Side-chain substitutions in a nanobody against a ribonuclease P protein

The starting design was a 116-residue nanobody modelled against the protein component of ribonuclease P from Alphaproteobacteria.

Target sequence: MTEQALKLARITKRPDYLAVAGTRRKWVTPSFILQAMPGEGDSPPRAGFTVSKKVGKAVIRSRARRRLKEACRAILPQYGQAGWTYVLVGRPSSVEYDFVKMQADMKWALAKLHAGADLNSGKPQKTPQKSYKNRGNA

Starting design: QLQLVESGGGLVQAGGSMRLSCAASGSISGAIYGWHRQAPGKQRELVAAIRGDRTYYDDSVKGRFTISRDNTKNTVYLQMNSLKVEDTAVYYCARFDEDDYSYEYWGQGTQVTVSS

A model of the two together, with the target as the first chain:
């Protein structure tokens, strides 16, 4: 924890959520969908949280959102990347899914999105990533 | 199956104007539509979005671009004024799915090239 206690900023405006979704970079877990927008610079990672109405009534959606926020605060300061923006999309299981597993899934999803900028769990529409293969990764 | 077809792109001199159209094969009422653009070697980025009468613009185009819609023609528009070389990109129309919080439908894109 000593070397990268990154602060975590929030996004709250709909256009920020739309921009992140437009990158088409996402990873689906049992209890949430993680979307990511790559960025550069030293600014703190930013996160947004949303839960569709199909998850439940307002009190249920608030619980799901709060649980995602709590997991994100435990994970993104260490495992998020500076300059990146993330959106966590609640799923019906967000309400009751095991919290320790949710954190583990978030760590895994971050690793996948960071390692393979072009990869996702679905059938993607490709984004620019040629430099990724030509950078001489170790 | 909804289809989106962009048109109106082409070559224009810097300072010029151009209007893009996105024709949908079905109703656009009530949905969120966005224009995105992608320059070579760059990440696709949101340019403007519209839902009903509410609009959003990226800071780089605010004041120069106007998104609009015509529900009777099932068409979304992007009026681009005061074009800059930096606006050169393929422009994509997309419909946002609020249930999956992602873009489910994309057009094939239309090229906009701004020469100096």
């Amino acid at each position: 924890m000593t070397e990268q206690a990154l602060k975590l900023a929030r996004i709250t405006k709909r256009p920020d959520y739309l921009a992140v979704a437009g990158t088409r970079r996402k990873w689906v877990t049992p209890s949430f969908i993680l979307q990511a927008m790559p960025g550069e610079g030293d600014s703190p990672p930013r996160a947004g949280f949303t839960v569709s109405k199909k998850v439940g009534k307002a009190v249920i959606r608030s619980r799901a959102r709060r649980r995602l926020k709590e997991a994100c605060r435990a994970i993104l300061p260490q495992y998020g990347q500076a300059g990146w923006t993330y959106v966590l999309v609640g799923r019906p299981s967000s309400v009751e899914y095991d919290f320790v597993k949710m954190q583990a899934d978030m760590k895994w999803a971050l690793a996948k999105l960071h390692a393979g900028a072009d990869l996702n769990s679905g059938k993607p529409q490709k984004t620019p990533q040629k430099s990724y293969k030509n950078r001489g990764n170790a | 199956q909804l289809q989106l077809v962009e048109s109106g792109g082409g070559l224009v001199q810097a300072g010029g104007s151009m209007r893009l159209s996105c024709a949908a094969s079905g109703s656009i009422s009530g949905a969120i539509y966005g224009w995105h653009r992608q320059a070579p070697g760059k990440q696709r980025e949101l340019v403007a979005a519209i839902r009903g009468d509410r609009t959003y613009y990226d800071d780089s185009v605010k004041g120069r671009f106007t998104i609009s819609r015509d529900n009777t023609k099932n068409t979304v528009y992007l009026q681009m004024n005061s074009l800059k070389v930096e606006d050169t990109a393929v422009y994509y129309c997309a419909r946002f799915d609020e249930d999956d919080y992602s873009y489910e439908y994309w057009g094939q894109g239309t090229q906009v090239t701004v020469s100096s």

Every structure and effect on binding described here came from computation, not experiment. Residues are numbered sequentially along each chain, without an antibody numbering scheme.

The nanobody lay across a target helix and the neighbouring strands. Binder residues I32 in CDR1, L46 in the framework, and F96 and Y103 in CDR3 gathered around target L18 on the helix. Also in CDR3, Y101 rested against target Y17, T50 and V89, while E98 and D100 formed salt bridges with target R14 and K54, respectively. CDR2 lay beside target R14 and P15, and framework residues Q43, R44 and W106 bordered target R24, R25 and P38. Each mutant was compared with the parent sequence, meaning the best design up to that point.

With R51->E in CDR2, the binder was predicted to outperform the starting design. The arginine had held a positive charge close to target R14, whereas glutamate formed a salt bridge with it, so the gain probably came from turning repulsion into attraction. The pose also adjusted, bringing binder Y56 against target R14 and L18. This mutant became the parent sequence.

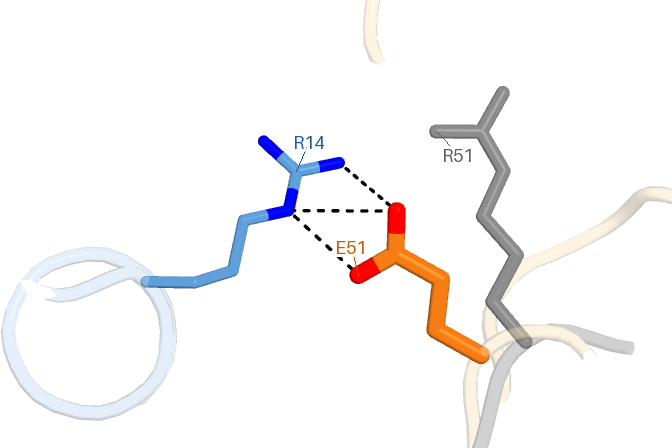
R51->E beside target R14, with the old side chain in gray, the new one in orange and the target in blue. The close-ups each come from a single predicted structure, whose polar contacts are dashed; the description keeps to bonds found in a majority of the models.

When S102->E and Y103->H were applied together in CDR3, binding was expected to weaken. Binder S102 had only grazed target K26, and the glutamate settled against target I33. The histidine, however, lost the tyrosine's hydrogen bond to the target L18 backbone and its packing against target A21 and G22. As the binder moved, its L46 and Y56 also left target L18. Neither mutation could be blamed alone, and neither was kept.

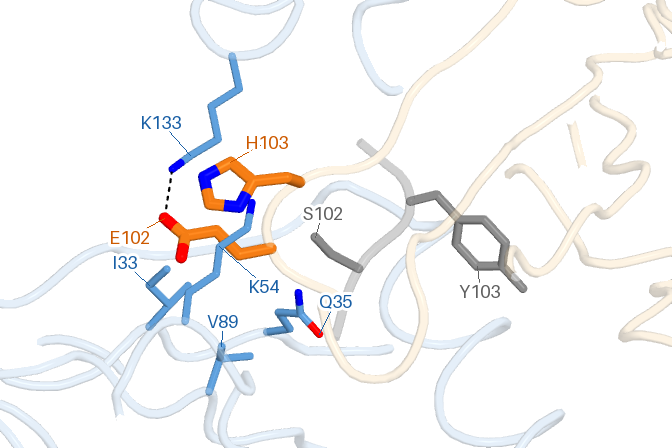
S102->E and Y103->H with target I33, Q35, K54 and V89, the old binder overlaid on the new pose.

For Y101->D in CDR3, the direction of predicted binding was steeply downward. The tyrosine had lain against target Y17, T50 and V89, its backbone hydrogen-bonded to target Q35. The mutant could not be placed reliably, but a short, charged side chain was presumably a poor substitute for a ring on this largely nonpolar patch.

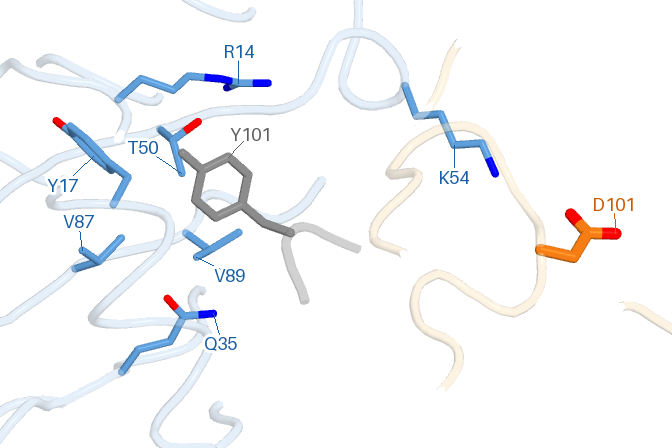
Y101->D laid onto the parent's pose, among target Y17, Q35, T50 and V89.

With Y56->H in CDR2, the modelled binder underperformed the parent sequence. Tyrosine had spanned target R14, P15 and L18, while histidine reached only P15. The smaller, more polar ring apparently covered the helix less well, although binder E51 gained packing against target R14.

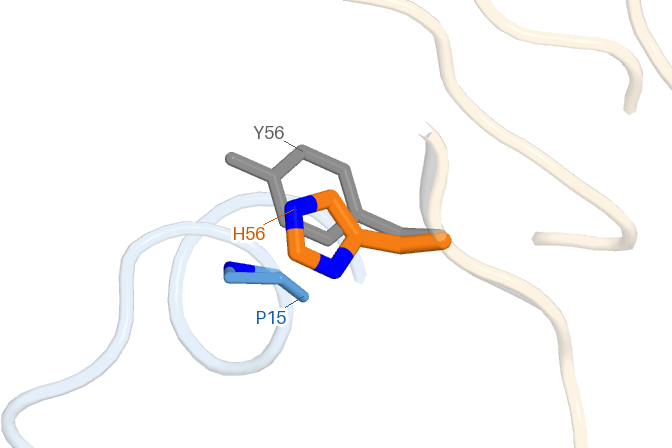
Y56->H beside target P15, the old binder overlaid on the new pose.

When Y56->Q was applied instead, binding was predicted to weaken greatly. Glutamine lost target R14 but still touched P15 and L18, and it added a hydrogen bond to the P15 backbone. The pose changed, bringing binder E104 and Y105 against target K130 and breaking the hydrogen bond from binder Y103 to target L18. That break and the missing ring may have outweighed the new contacts.

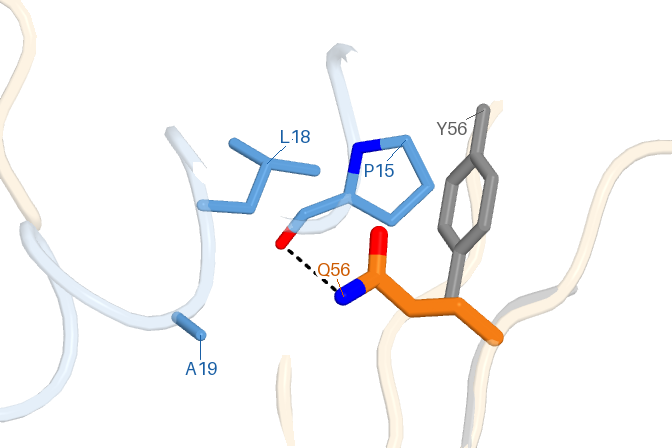
Y56->Q with target P15, L18 and A19, the old binder overlaid on the new pose.

For E98->F in CDR3, predicted binding moved downward. Phenylalanine lay against target R14 but could not replace the glutamate's salt bridge to it. In the altered pose, binder R54 approached that same positive charge and binder Y56 left target L18. The target arginine seemed better served by an acidic partner than by an aromatic one.

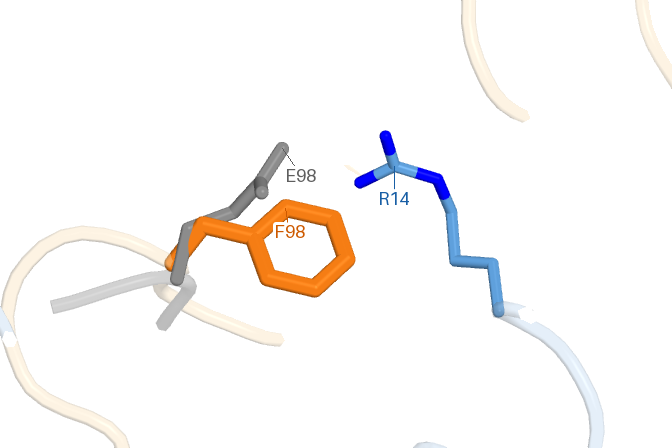
E98->F beside target R14, the old binder overlaid on the new pose.

With A49->W in CDR2, the binder was predicted to fall far short of the parent sequence. Alanine had scarcely reached target L18, while tryptophan covered target R14, P15 and L18. Yet binder Y56 lost its hold on R14 and L18, and binder R54 moved near target R14. The bulky ring probably displaced a neighbour that already suited this surface.

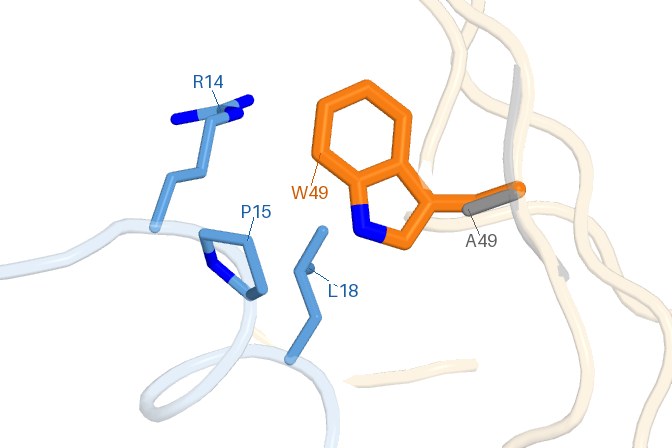
A49->W with target R14, P15 and L18, the old binder overlaid on the new pose.

When A49->K was applied, binding was expected to weaken sharply. No dependable pose emerged to explain the result. Lysine would plausibly be unwelcome near the target's nonpolar L18 and positive R14, and both replacements of this alanine suggested that there was little room for a larger side chain.

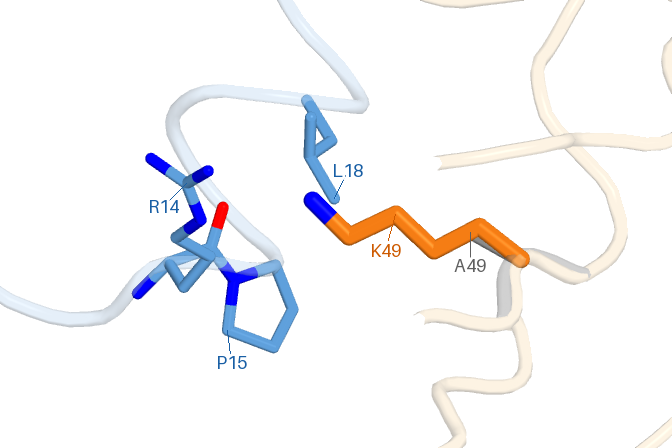
A49->K laid onto the parent's pose, near target R14, P15 and L18.

For Y103->F in CDR3, the computed effect on binding was downward. Removing the hydroxyl cost the hydrogen bond to the target L18 backbone, and in the shifted pose the ring no longer stayed against target A21 and G22. Binder L46 also lost target A19. The hydroxyl appeared to help seat the binder on the helix.

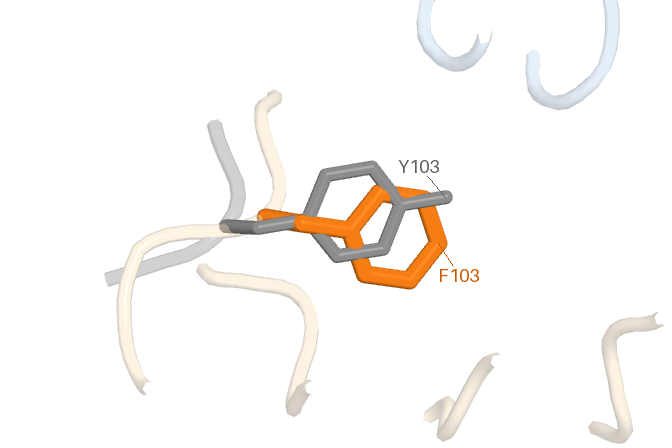
Y103->F, the old binder overlaid on the new pose, with no target residue near enough to draw.

With I32->L in CDR1 and E104->D in CDR3, the binder was predicted to outperform the parent sequence. Leucine rested against target L18, as isoleucine had. Binder E104 had made no lasting contact, but after a change in pose the aspartate lay against target K133, and their backbones shared a hydrogen bond. Either a better nonpolar fit or this added contact could have helped. Both mutations joined R51->E in the parent sequence.

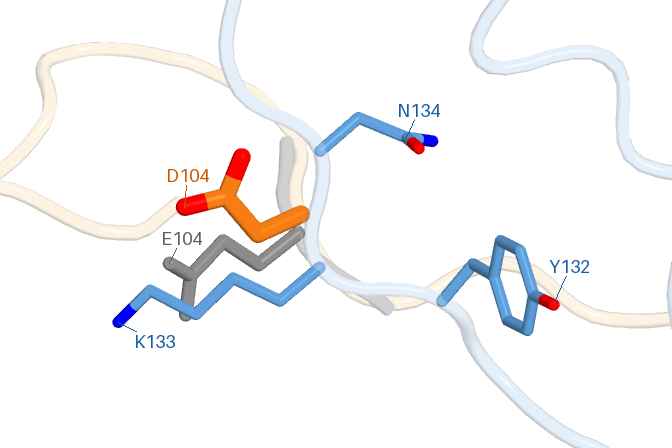
E104->D with target Y132, K133 and N134, the old binder overlaid on the new pose.

When E51->V and Y103->F were applied to this new parent, modelled binding weakened greatly. Valine gave up the salt bridge to target R14. Phenylalanine stayed against target A21 and G22 this time, but again lacked the hydrogen bond to target L18. Given the earlier single mutants at these positions, both polar losses probably contributed.

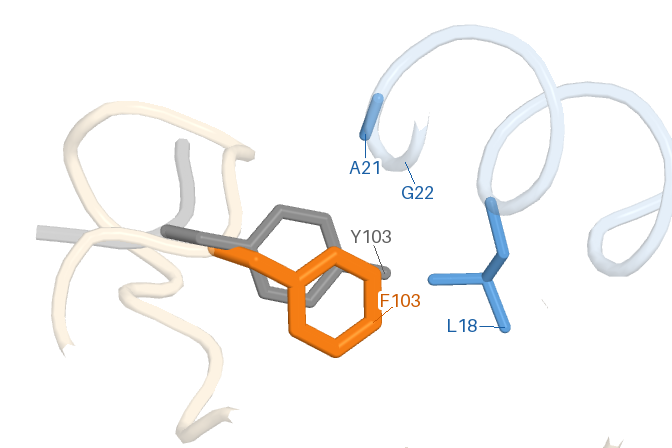
Y103->F with target L18, A21 and G22.

For Y103->M with Y105->T in CDR3, predicted binding went steeply downward. Methionine lost the tyrosine's contacts with the helix and merely brushed target K54, while threonine lost a faint contact with target Y132 and K133. The binder shifted, and its E98 exchanged the salt bridge with target R14 for a backbone hydrogen bond. The disturbance thus spread beyond the two mutated sites, whose separate effects remained unknown.

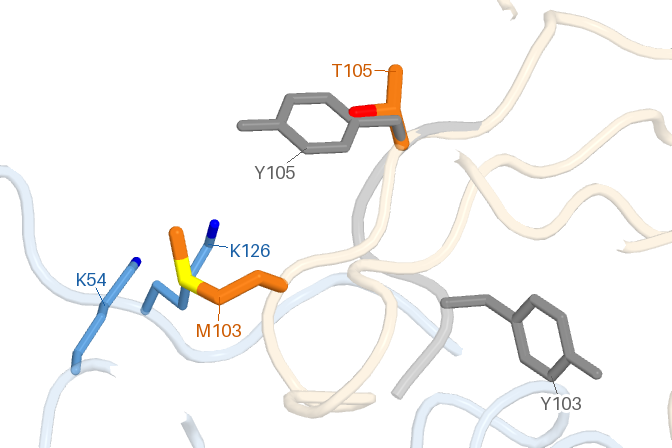
Y103->M and Y105->T with target K54 and K126, the old binder overlaid on the new pose.

With F96->W in CDR3, the modelled binder outperformed the parent sequence. In the parent, phenylalanine had touched only target L18. Tryptophan reached both L18 and A21, and the adjusted pose brought binder W106 against target G22. The broader ring probably filled space left by the target's small alanine. This mutation was carried forward into the parent sequence.

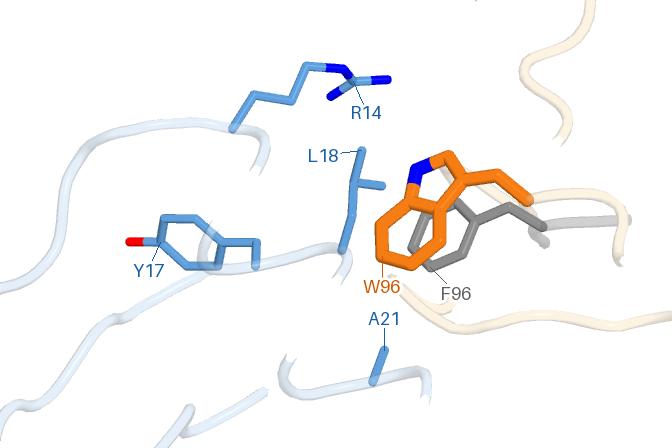
F96->W with target R14, Y17, L18 and A21.

When E51->Y and Y56->I were applied in CDR2, binding was expected to weaken severely. The pair removed both a salt bridge to target R14 and the ring that had covered target P15 and L18. These losses were plausible causes, but the mutant's placement was too uncertain to show what the new side chains did.

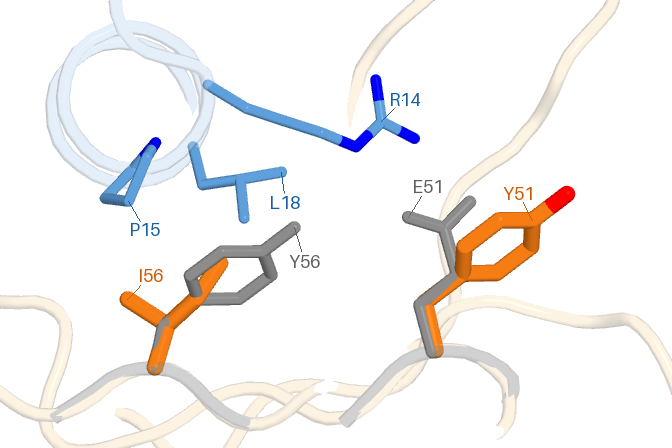
E51->Y and Y56->I laid onto the parent's pose, near target R14, P15 and L18.

For Y56->R in CDR2 with D100->L in CDR3, the direction of predicted binding was downward. Arginine retained target P15 but lost L18, and binder W106 slipped off target G22. Binder D100 only skimmed target Q35 and V89 in this parent, and leucine did the same. The lost tyrosine was therefore the likelier cause, although the mutations were not separated.

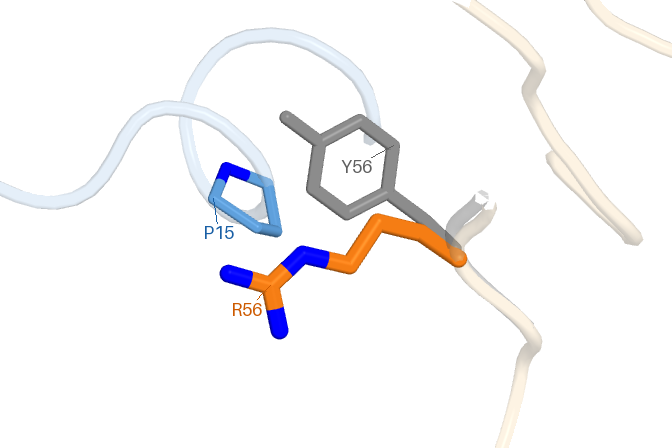
Y56->R beside target P15, the old binder overlaid on the new pose.

With W96->S and Y101->F in CDR3, the binder was predicted to underperform the parent sequence by a wide margin. Serine lost the tryptophan's contacts with target L18 and A21. Phenylalanine kept target Y17 and T50 and added R14 and L18, but its backbone no longer bonded to target Q35. The salt bridge from binder E98 to target R14 also broke. Removing the large ring probably hurt, though Y101->F may have shared the cost.

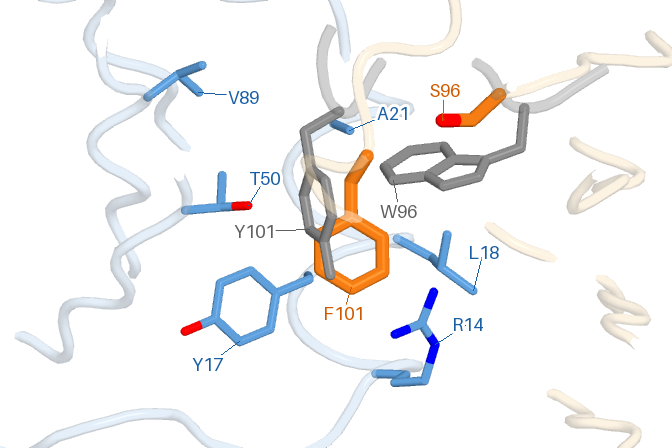
W96->S and Y101->F with target R14, Y17, L18, A21 and T50.

When Y101->D was applied to the current parent sequence, binding was predicted to weaken. This time the mutant could be placed. Aspartate preserved the backbone hydrogen bond to target Q35 and both touched and hydrogen-bonded to target T50, but it lost target Y17. Binder Y56 left target L18, and binder Y103 lost its hydrogen bond there. A new polar contact apparently could not make up for the ring.

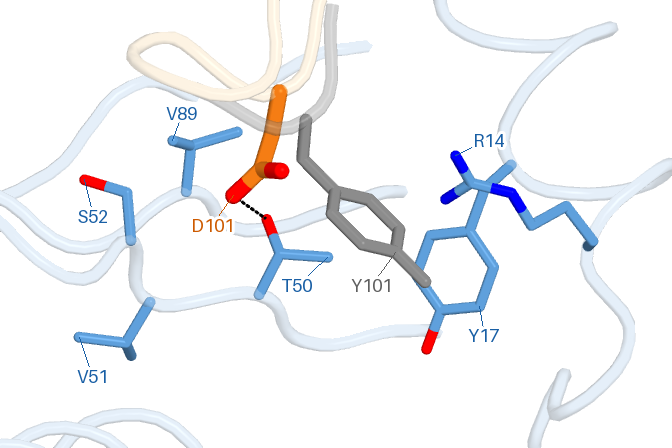
Y101->D with target R14, Y17, T50, S52 and V89.

For E51->Y in CDR2 with D100->E in CDR3, computed binding turned sharply downward. The mutant had no reliable pose from which to read contacts. Because D100->E preserved the charge at a lightly engaged position, the loss of the salt bridge from binder E51 to target R14 was the more plausible explanation.

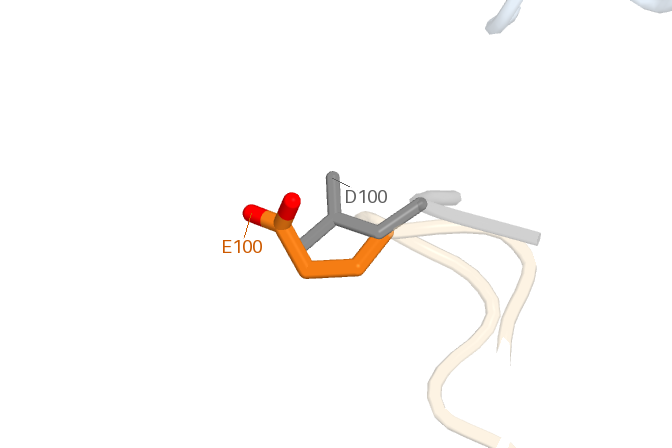
D100->E laid onto the parent's pose, with no target residue near enough to draw.

The best design of the series carried I32->L, R51->E, F96->W and E104->D. It ranked far above the starting design in predicted binding, and its interface was modelled with confidence.

Final design: QLQLVESGGGLVQAGGSMRLSCAASGSISGALYGWHRQAPGKQRELVAAIEGDRTYYDDSVKGRFTISRDNTKNTVYLQMNSLKVEDTAVYYCARWDEDDYSYDYWGQGTQVTVSS

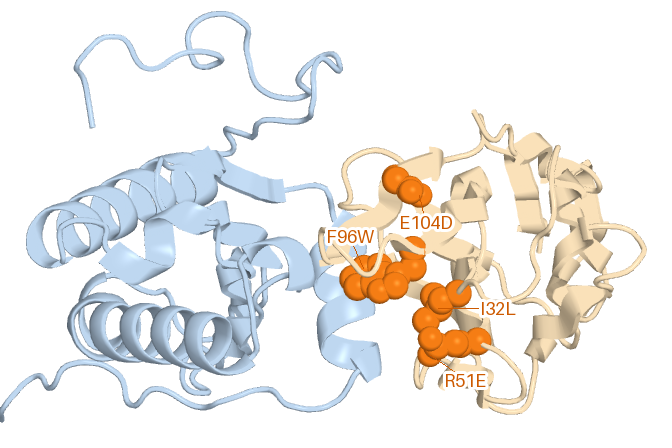
The whole final complex, with the target in pale blue, the binder in pale orange and the side chains that differ from the start as orange spheres.

The predictions favored a binder that surrounded target L18 and its helical neighbours with nonpolar and aromatic side chains, supplied by L32, L46, Y56, W96 and Y103. Tryptophan was preferred to phenylalanine at binder position 96. Tyrosine was preferred at position 56, where it covered target P15 and L18, and at position 103, where it hydrogen-bonded to the helix backbone. A further tyrosine at position 101 linked the binder to target Y17, T50 and Q35.

They also favored acidic side chains at binder positions 51 and 98, both paired with target R14. Binder Q43, R44, D99 and W106 made additional contacts but were never varied. I32->L and E104->D were supported only as a pair, and the contact with target K133 was not among those of the final interface.

The changes to avoid, according to the predictions, were placing positive charge near target R14, removing either of its acidic partners, putting a large side chain at binder position 49, and trading the tyrosines at binder positions 56, 101 and 103 for smaller or more polar residues, even ones that offered a new hydrogen bond.